# A nanobody on the helical face of a HigA antitoxin

The surface this nanobody covers is built mostly from helices, with nonpolar side chains lying among charged ones and several backbone groups open to hydrogen bonding. It belongs to a bacterial addiction module antidote protein of the HigA family.

Target sequence: MKRKIAPVTPGEMLEEEFLKPLGLTMHRLAEDVEVSPQRMRDIIAGKSPITEDEDLKLCRYFGLSVGWWFRGQDSYDAKNPYKSIV

Starting nanobody: EVQLVESGGGVVQPGGSLRLSCAASGFTLSEHSMYWYRQAAGIERELIASINPAGITFYVKSVKGRFTISRDNSENTMYLQMNSLRAEDTGLYYCAKIAEEPSWESDYPFKSFTYWGQGTLVTVSS

Predicted structure:
């Protein structure tokens, strides 16, 4: 149970483990999944939670199981107690 | 060792067809998300299609309806059937795999990188 890394936001995961390795720009991704460039920037910056529709679009694009980004968001929120009060 | 080898490229007239192959070794192709990219001269490499382990496919608008991904798991090979080819489809075509699927539960820093094949050239000219 040791050696946990710092919590990773869905935006950090998207940028560091998908965009960079696959050579995709944020603007190209936004165009391909039909999400506005401003919204995609907000997702990457972690400014607000990923919606169910956005999870589906990203999962189809990258070949992930539906809900994958939601599970990442839930994992981050559980490790960040300052975000448990809404 | 993971290797990807593309083949099937060539010169074809507009409106023609080609079938590209991506032979994989060092891993079971059907257990991973796989990607097709292309690169025209002077342009960044672009994703054009993907397939996940469940067989769900994605195509960008410029190729949807004209290109089809398939795979033959007994040959550990992915295919791209390209129909109704246009001059703008000219380029070097690659298959790709992310080194390891990212995980929210990783106990150590994990940097994914991409395995690429060498590419196969498709030229659509009149």
């Amino acid at each position: 149970m040791k050696r946990k890394i710092a919590p990773v936001t869905p935006g950090e995961m998207l940028e560091e483990e998908f965009l960079k390795p696959l050579g995709l720009t944020m603007h190209r991704l936004a165009e391909d999944v039909e999400v506005s460039p401003q919204r995609m920037r907000d997702i990457i910056a972690g400014k607000s939670p990923i919606t169910e529709d956005e999870d589906l679009k990203l999962c189809r694009y990258f070949g992930l199981s539906v809900g994958w980004w939601f599970r990442g968001q839930d994992s981050y929120d559980a490790k960040n107690p300052y975000k448990s009060i809404v | 060792e993971v290797q990807l080898v593309e083949s099937g490229g060539g010169v074809v007239q507009p409106g023609g067809s080609l079938r590209l192959s991506c032979a994989a070794s060092g891993f079971t192709l059907s257990e991973h998300s796989m990607y097709w990219y292309r690169q025209a001269a002077g342009i960044e490499r672009e994703l054009i299609a993907s397939i996940n382990p469940a067989g769900i496919t994605f195509y960008v608008k410029s190729v949807k309806g004209r290109f089809t991904i398939s795979r033959d798991n007994s040959e550990n090979t992915m295919y791209l059937q390209m129909n109704s080819l246009r001059a703008e489809d000219t380029g070097l075509y690659y298959c790709a795999k992310i080194a390891e699927e990212p995980s929210w539960e990783s106990d150590y820093p994990f940097k994914s990188f991409t395995y690429w094949g060498q590419g196969t050239l498709v030229t659509v000219s009149s």

All structures here are computed, and each effect on binding is judged from a model's assessment of the interface, not measured. Residues are numbered sequentially along each chain, without an antibody numbering scheme.

In the starting model, the binder's CDR1 and CDR2 loops meet target residues Y61 to G63, while its framework reaches target L22, R28, E34 and Y61. CDR3 extends from target E17, F18 and P21 to the patch around W68. Each trial alters the baseline, the best design so far, and its changes are kept only if they improve on it.

## CDR2 and the base of CDR3

Trial 1 combines F58→Q with F113→W and is predicted to weaken binding. In the baseline, binder F58 rests against target Y61, and binder F113 only grazes target P21. The variant cannot be placed reliably on the target. Losing an aromatic pairing and adding bulk are both plausible costs, but the trial does not separate them.

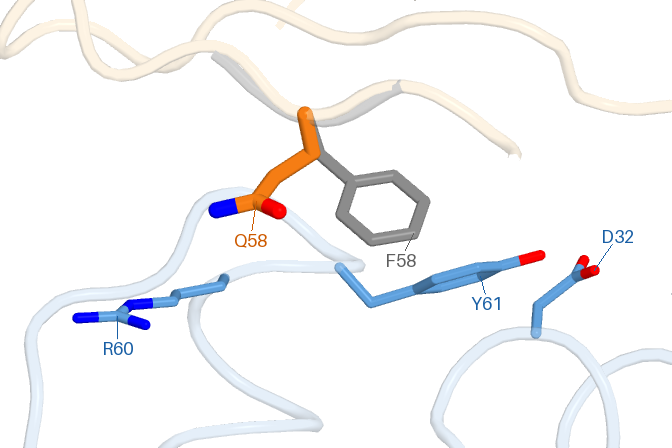
F58→Q near target D32, R60 and Y61, with the variant overlaid on the baseline pose, the old side chain gray, the new one orange and target residues blue. The close-ups each come from a single predicted structure, whose polar contacts are dashed; the text goes by what most predictions agree on, which may be fewer bonds.

Trial 2 makes S112→W and T114→D, and predicted affinity stays about level, so neither is kept. Binder S112 and T114 hydrogen-bond to target E17 and the P21 backbone, respectively. The new tryptophan bonds to the backbone of target E17 and lies against F18, while the aspartate finds no lasting partner. The pose shifts, bringing binder E101 to target S65 but costing binder Y37 and I98 their contacts with target L22. Gains and losses appear to cancel.

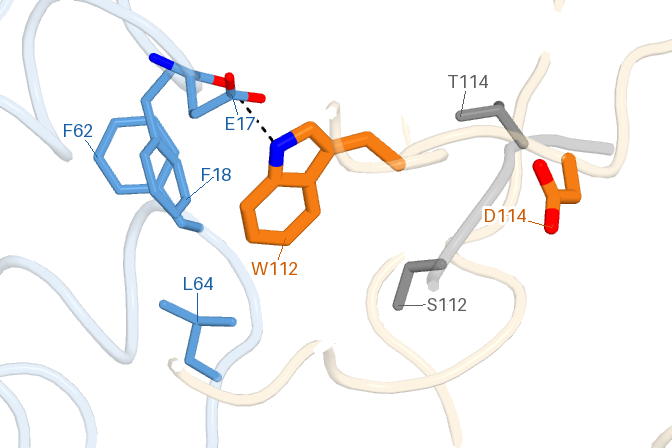
S112→W and T114→D near target E17, F18, F62 and L64, with the old binder overlaid on the new pose.

Trial 3, I98→L, is predicted to strengthen binding and becomes the baseline. The isoleucine touches target F18 and L22, whereas the leucine touches P21 and L22. Binder Y35 moves its packing from target F62 to L22, and binder L47 gains target L24. Leucine branches one carbon farther from the backbone, a shape that may suit this nonpolar patch better.

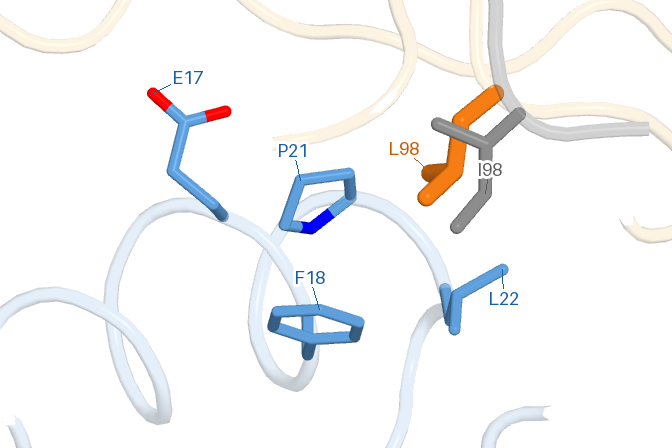
I98→L beside target E17, F18, P21 and L22.

## Along the CDR3 loop

With E105→P in trial 4, predicted affinity falls sharply. The glutamate only brushes target K79, yet the variant has no dependable modelled pose. Proline restricts the backbone and removes its amide hydrogen, so it may distort the loop that presents the neighbouring binder W104.

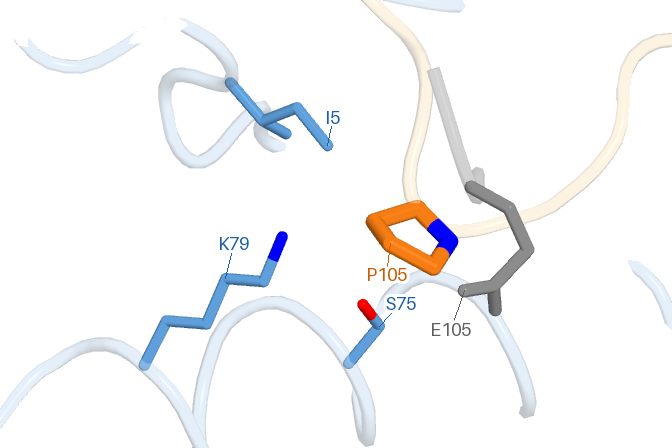
E105→P with target I5, S75 and K79.

Trial 5, W104→S, is predicted to diminish binding. The tryptophan nestles among target T9, P10, M13, W68, W69 and G72 and hydrogen-bonds to the W68 backbone. With serine, the binder's placement becomes uncertain, probably because so small a side chain cannot fill the space the indole ring occupies.

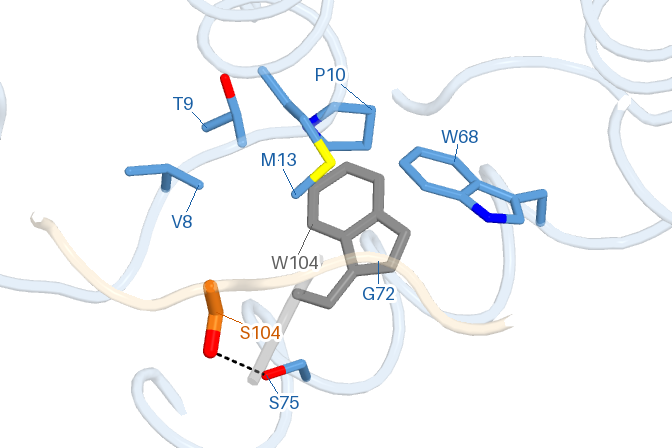
W104→S among target T9, P10, M13, W68 and G72.

Trial 6 introduces S106→Q and leaves predicted affinity essentially unchanged, so the baseline stands. The serine skims target R3 and the glutamine skims target E17, suggesting that neither contributes much.

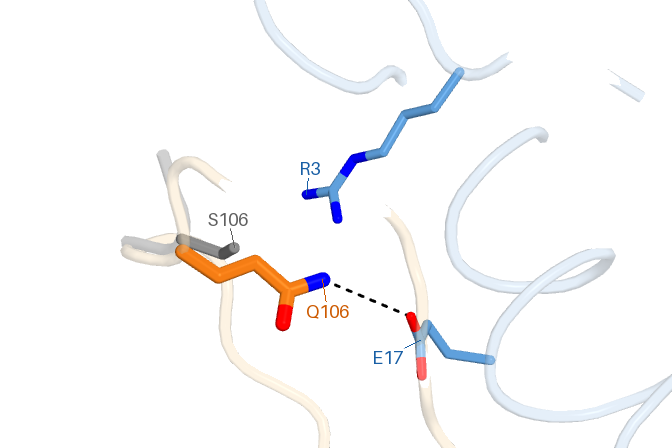
S106→Q with target R3 and E17.

In trial 7, F113→T is predicted to boost binding, and it joins L98 in the baseline. Both side chains have only marginal contact with target P21. The gains lie elsewhere: binder Y35 packs against target F62, binder L98 reaches target F18, and binder S112 picks up a hydrogen bond to target E17. The smaller residue may help indirectly by letting the loop settle.

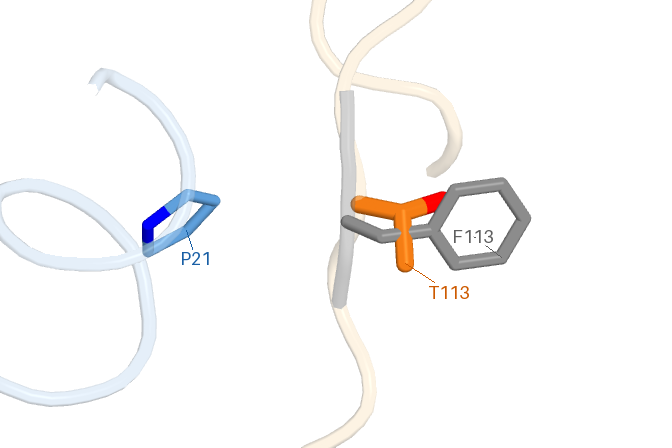
F113→T beside target P21.

## The target backbone from R60 to G63

Predicted affinity is far lower after trial 8, S50→W. The serine hydrogen-bonds to the backbone of target Y61, and tryptophan replaces that bond with packing against the same residue. Although binder P109 gains target V8, binder S33 loses its bond to target G63, and binder Y35 loses its hold on target F62. The large ring seems to crowd a closely fitted set of hydrogen bonds.

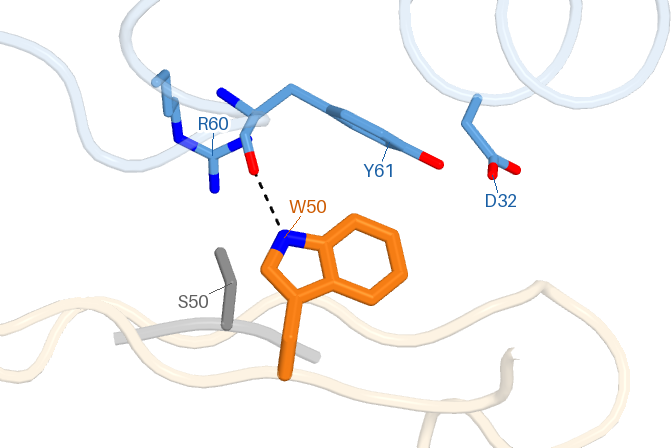
S50→W near target D32, R60 and Y61.

Trial 9 pairs Y35→S with N52→H, and the variant is predicted to bind much more weakly. The tyrosine touches target L22 and F62 and bonds to the F62 backbone, while serine keeps no consistent contact. The histidine retains the asparagine's contact with target G63 and adds a bond to the R60 backbone. Binder E101 gains target L64 and S65, but binder Y37 loses its bond to target L22, and binder L98 loses target F18 and P21. This trial alone cannot divide the cost between the changes.

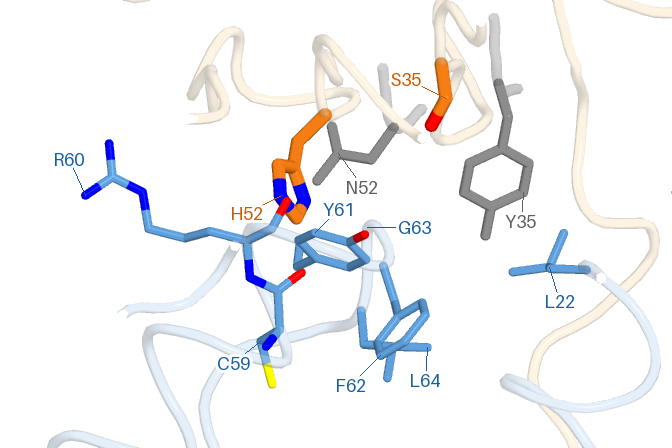
Y35→S and N52→H with target L22 and the stretch from C59 to L64.

## The target helix from E12 to L22

Trial 10, L98→M, lowers predicted affinity. Methionine keeps the leucine's contacts with target P21 and L22 but misses F18. Since isoleucine, leucine and methionine are all nonpolar and similar in size, the preference for leucine probably reflects shape.

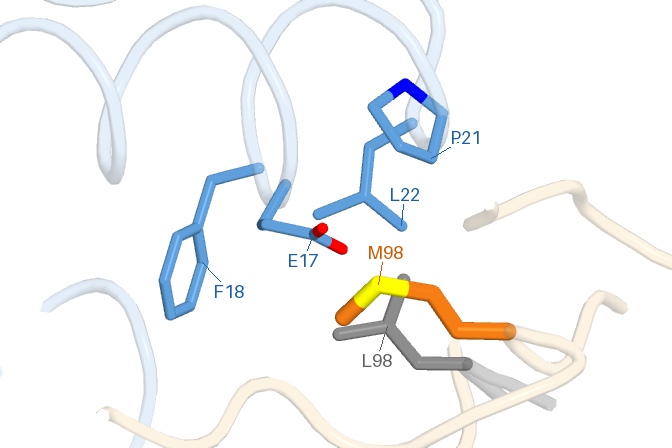
L98→M beside target E17, F18, P21 and L22.

Trial 11 makes F110→N, which is predicted to weaken binding. The phenylalanine lies across target V8, E12, E16 and E17, whereas asparagine scarcely reaches E16. Glutamates have nonpolar carbons beneath their charged tips, and a broad ring likely covers these better than a short amide does.

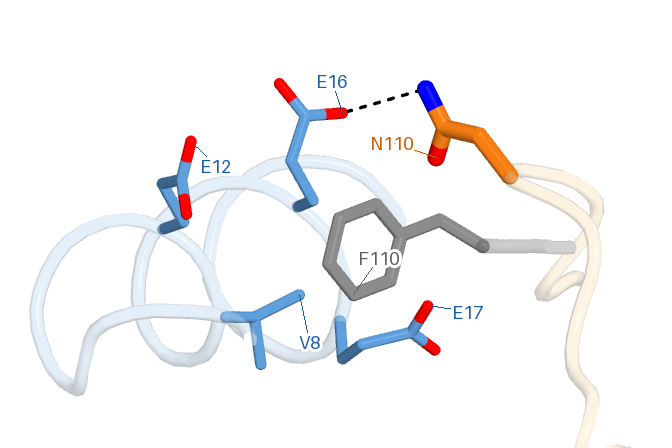
F110→N with target V8, E12, E16 and E17.

## Around target G63 and E16

Trial 12 combines S33→L and S106→V, and predicted affinity falls. Leucine trades the serine's hydrogen bond to the target G63 backbone for packing, and binder N52 bonds there instead. Binder position 106 goes from a faint contact with target I5 to no persistent one. Packing is also lost between binder Y35 and target F62 and between binder L98 and target F18. Either change could be responsible.

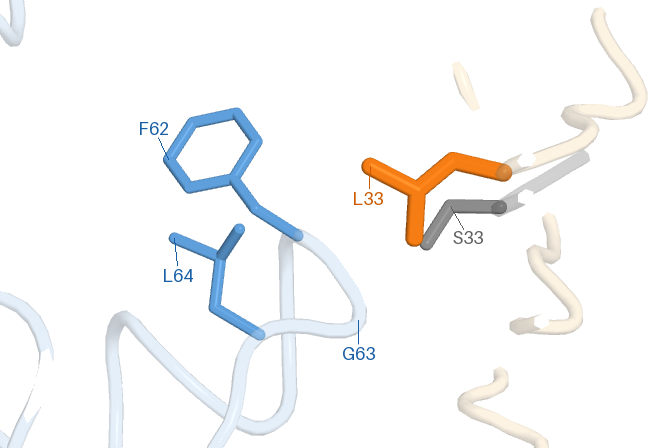
S33→L beside target F62, G63 and L64.

In trial 13, S50→Y is predicted to diminish binding greatly. The change removes the serine that bonds to the target Y61 backbone, and the model settles on no trustworthy arrangement. Together with the tryptophan variant, this suggests too little room here for an aromatic ring.

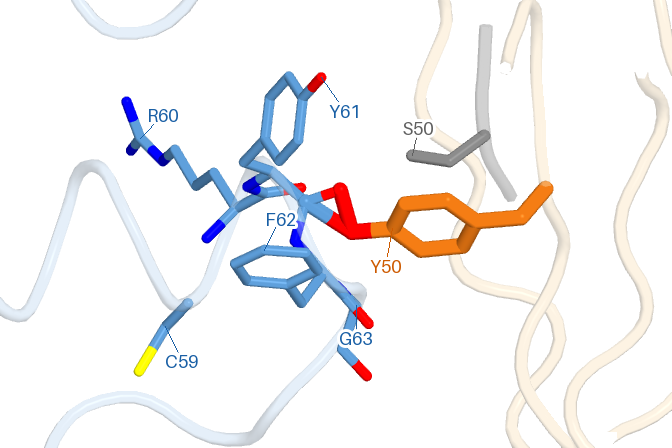
S50→Y near target residues C59 to G63.

Trial 14 combines S33→V and F110→Y, and predicted affinity rises, so both enter the baseline. Valine sits against target G63, giving up the serine's backbone hydrogen bond as binder N52 forms one. The tyrosine keeps only target E16 of the phenylalanine's partners. The same packing against target F62 and F18 disappears as in trial 12, so the contacts do not explain the gain, and neither change can be credited alone.

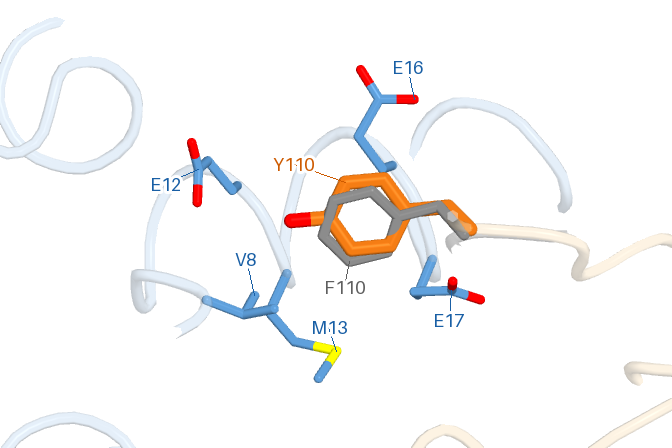
F110→Y with target V8, E12, M13, E16 and E17.

Trial 15 makes N52→H by itself, and predicted affinity drops steeply. Like asparagine, histidine touches target G63 and bonds to its backbone. However, binder Y35 and S50 lose their bonds to the backbone of target F62 and Y61, respectively. The bulkier ring may keep its own contacts at its neighbours' expense.

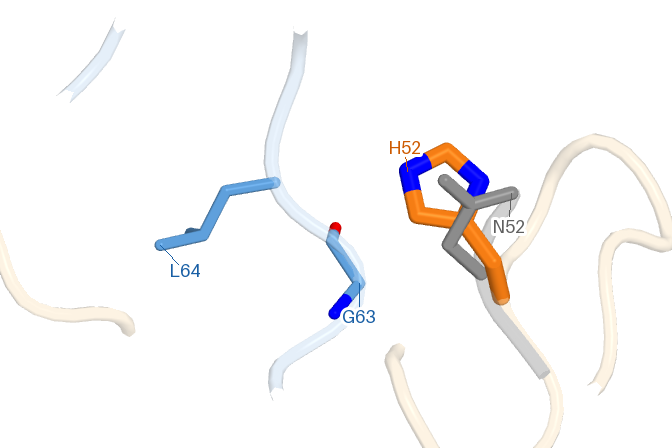
N52→H beside target G63 and L64.

With Y35→H in trial 16, the nanobody is predicted to bind far more weakly. Tyrosine both rests on target L22 and bonds to the F62 backbone. Histidine hardly meets target L22, and binder L98 loses target P21. Like serine, it is probably too short to do both of the tyrosine's jobs.

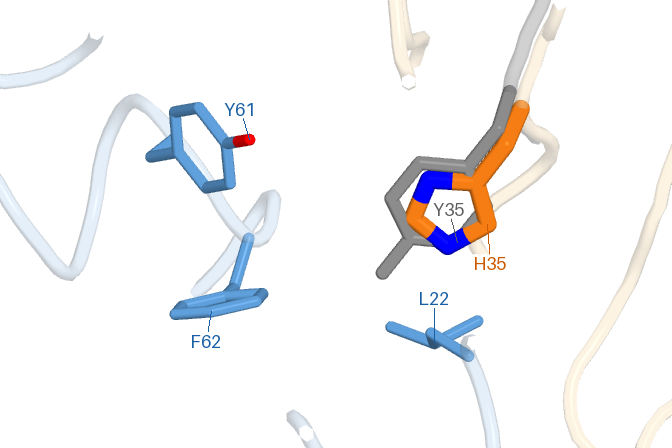
Y35→H with target L22, Y61 and F62.

## The whole interface

The best design is the one from trial 14, carrying S33→V, I98→L, F110→Y and F113→T. Its predicted affinity is far higher than that of the starting nanobody, though its interface is modelled with only moderate confidence.

Final nanobody: EVQLVESGGGVVQPGGSLRLSCAASGFTLSEHVMYWYRQAAGIERELIASINPAGITFYVKSVKGRFTISRDNSENTMYLQMNSLRAEDTGLYYCAKLAEEPSWESDYPYKSTTYWGQGTLVTVSS

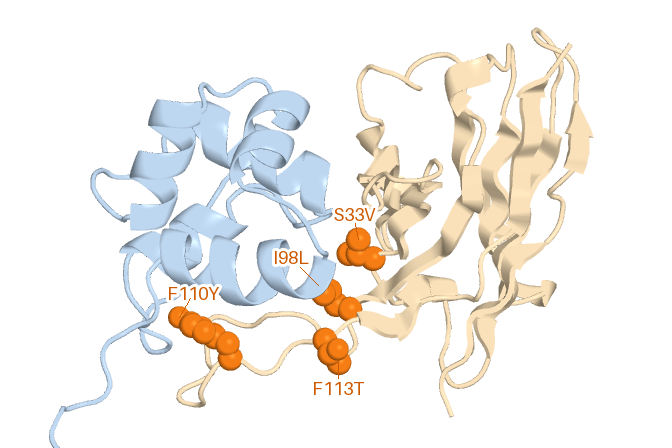
The final complex, with the target pale blue, the binder pale orange and side chains that differ from the start as orange spheres.

The predictions favor a binder that hydrogen-bonds to the target backbone from Y61 to G63, using a small serine at binder position 50, a long tyrosine at 35 and an asparagine at 52. In CDR3, they favor leucine at 98 against target P21 and L22, tryptophan at 104 in the patch around target W68, and an aromatic ring at 110 beside target E16. Threonine is preferred to phenylalanine at binder position 113, while valine at 33 is supported only together with tyrosine at 110.

On the binder, the predictions argue against aromatic bulk at 50, histidine at 52, proline at 105 and smaller polar replacements at 35, 104 or 110. They also favor changes that preserve the neighbouring backbone hydrogen bonds, since a side chain can keep its own contacts while predicted affinity falls sharply.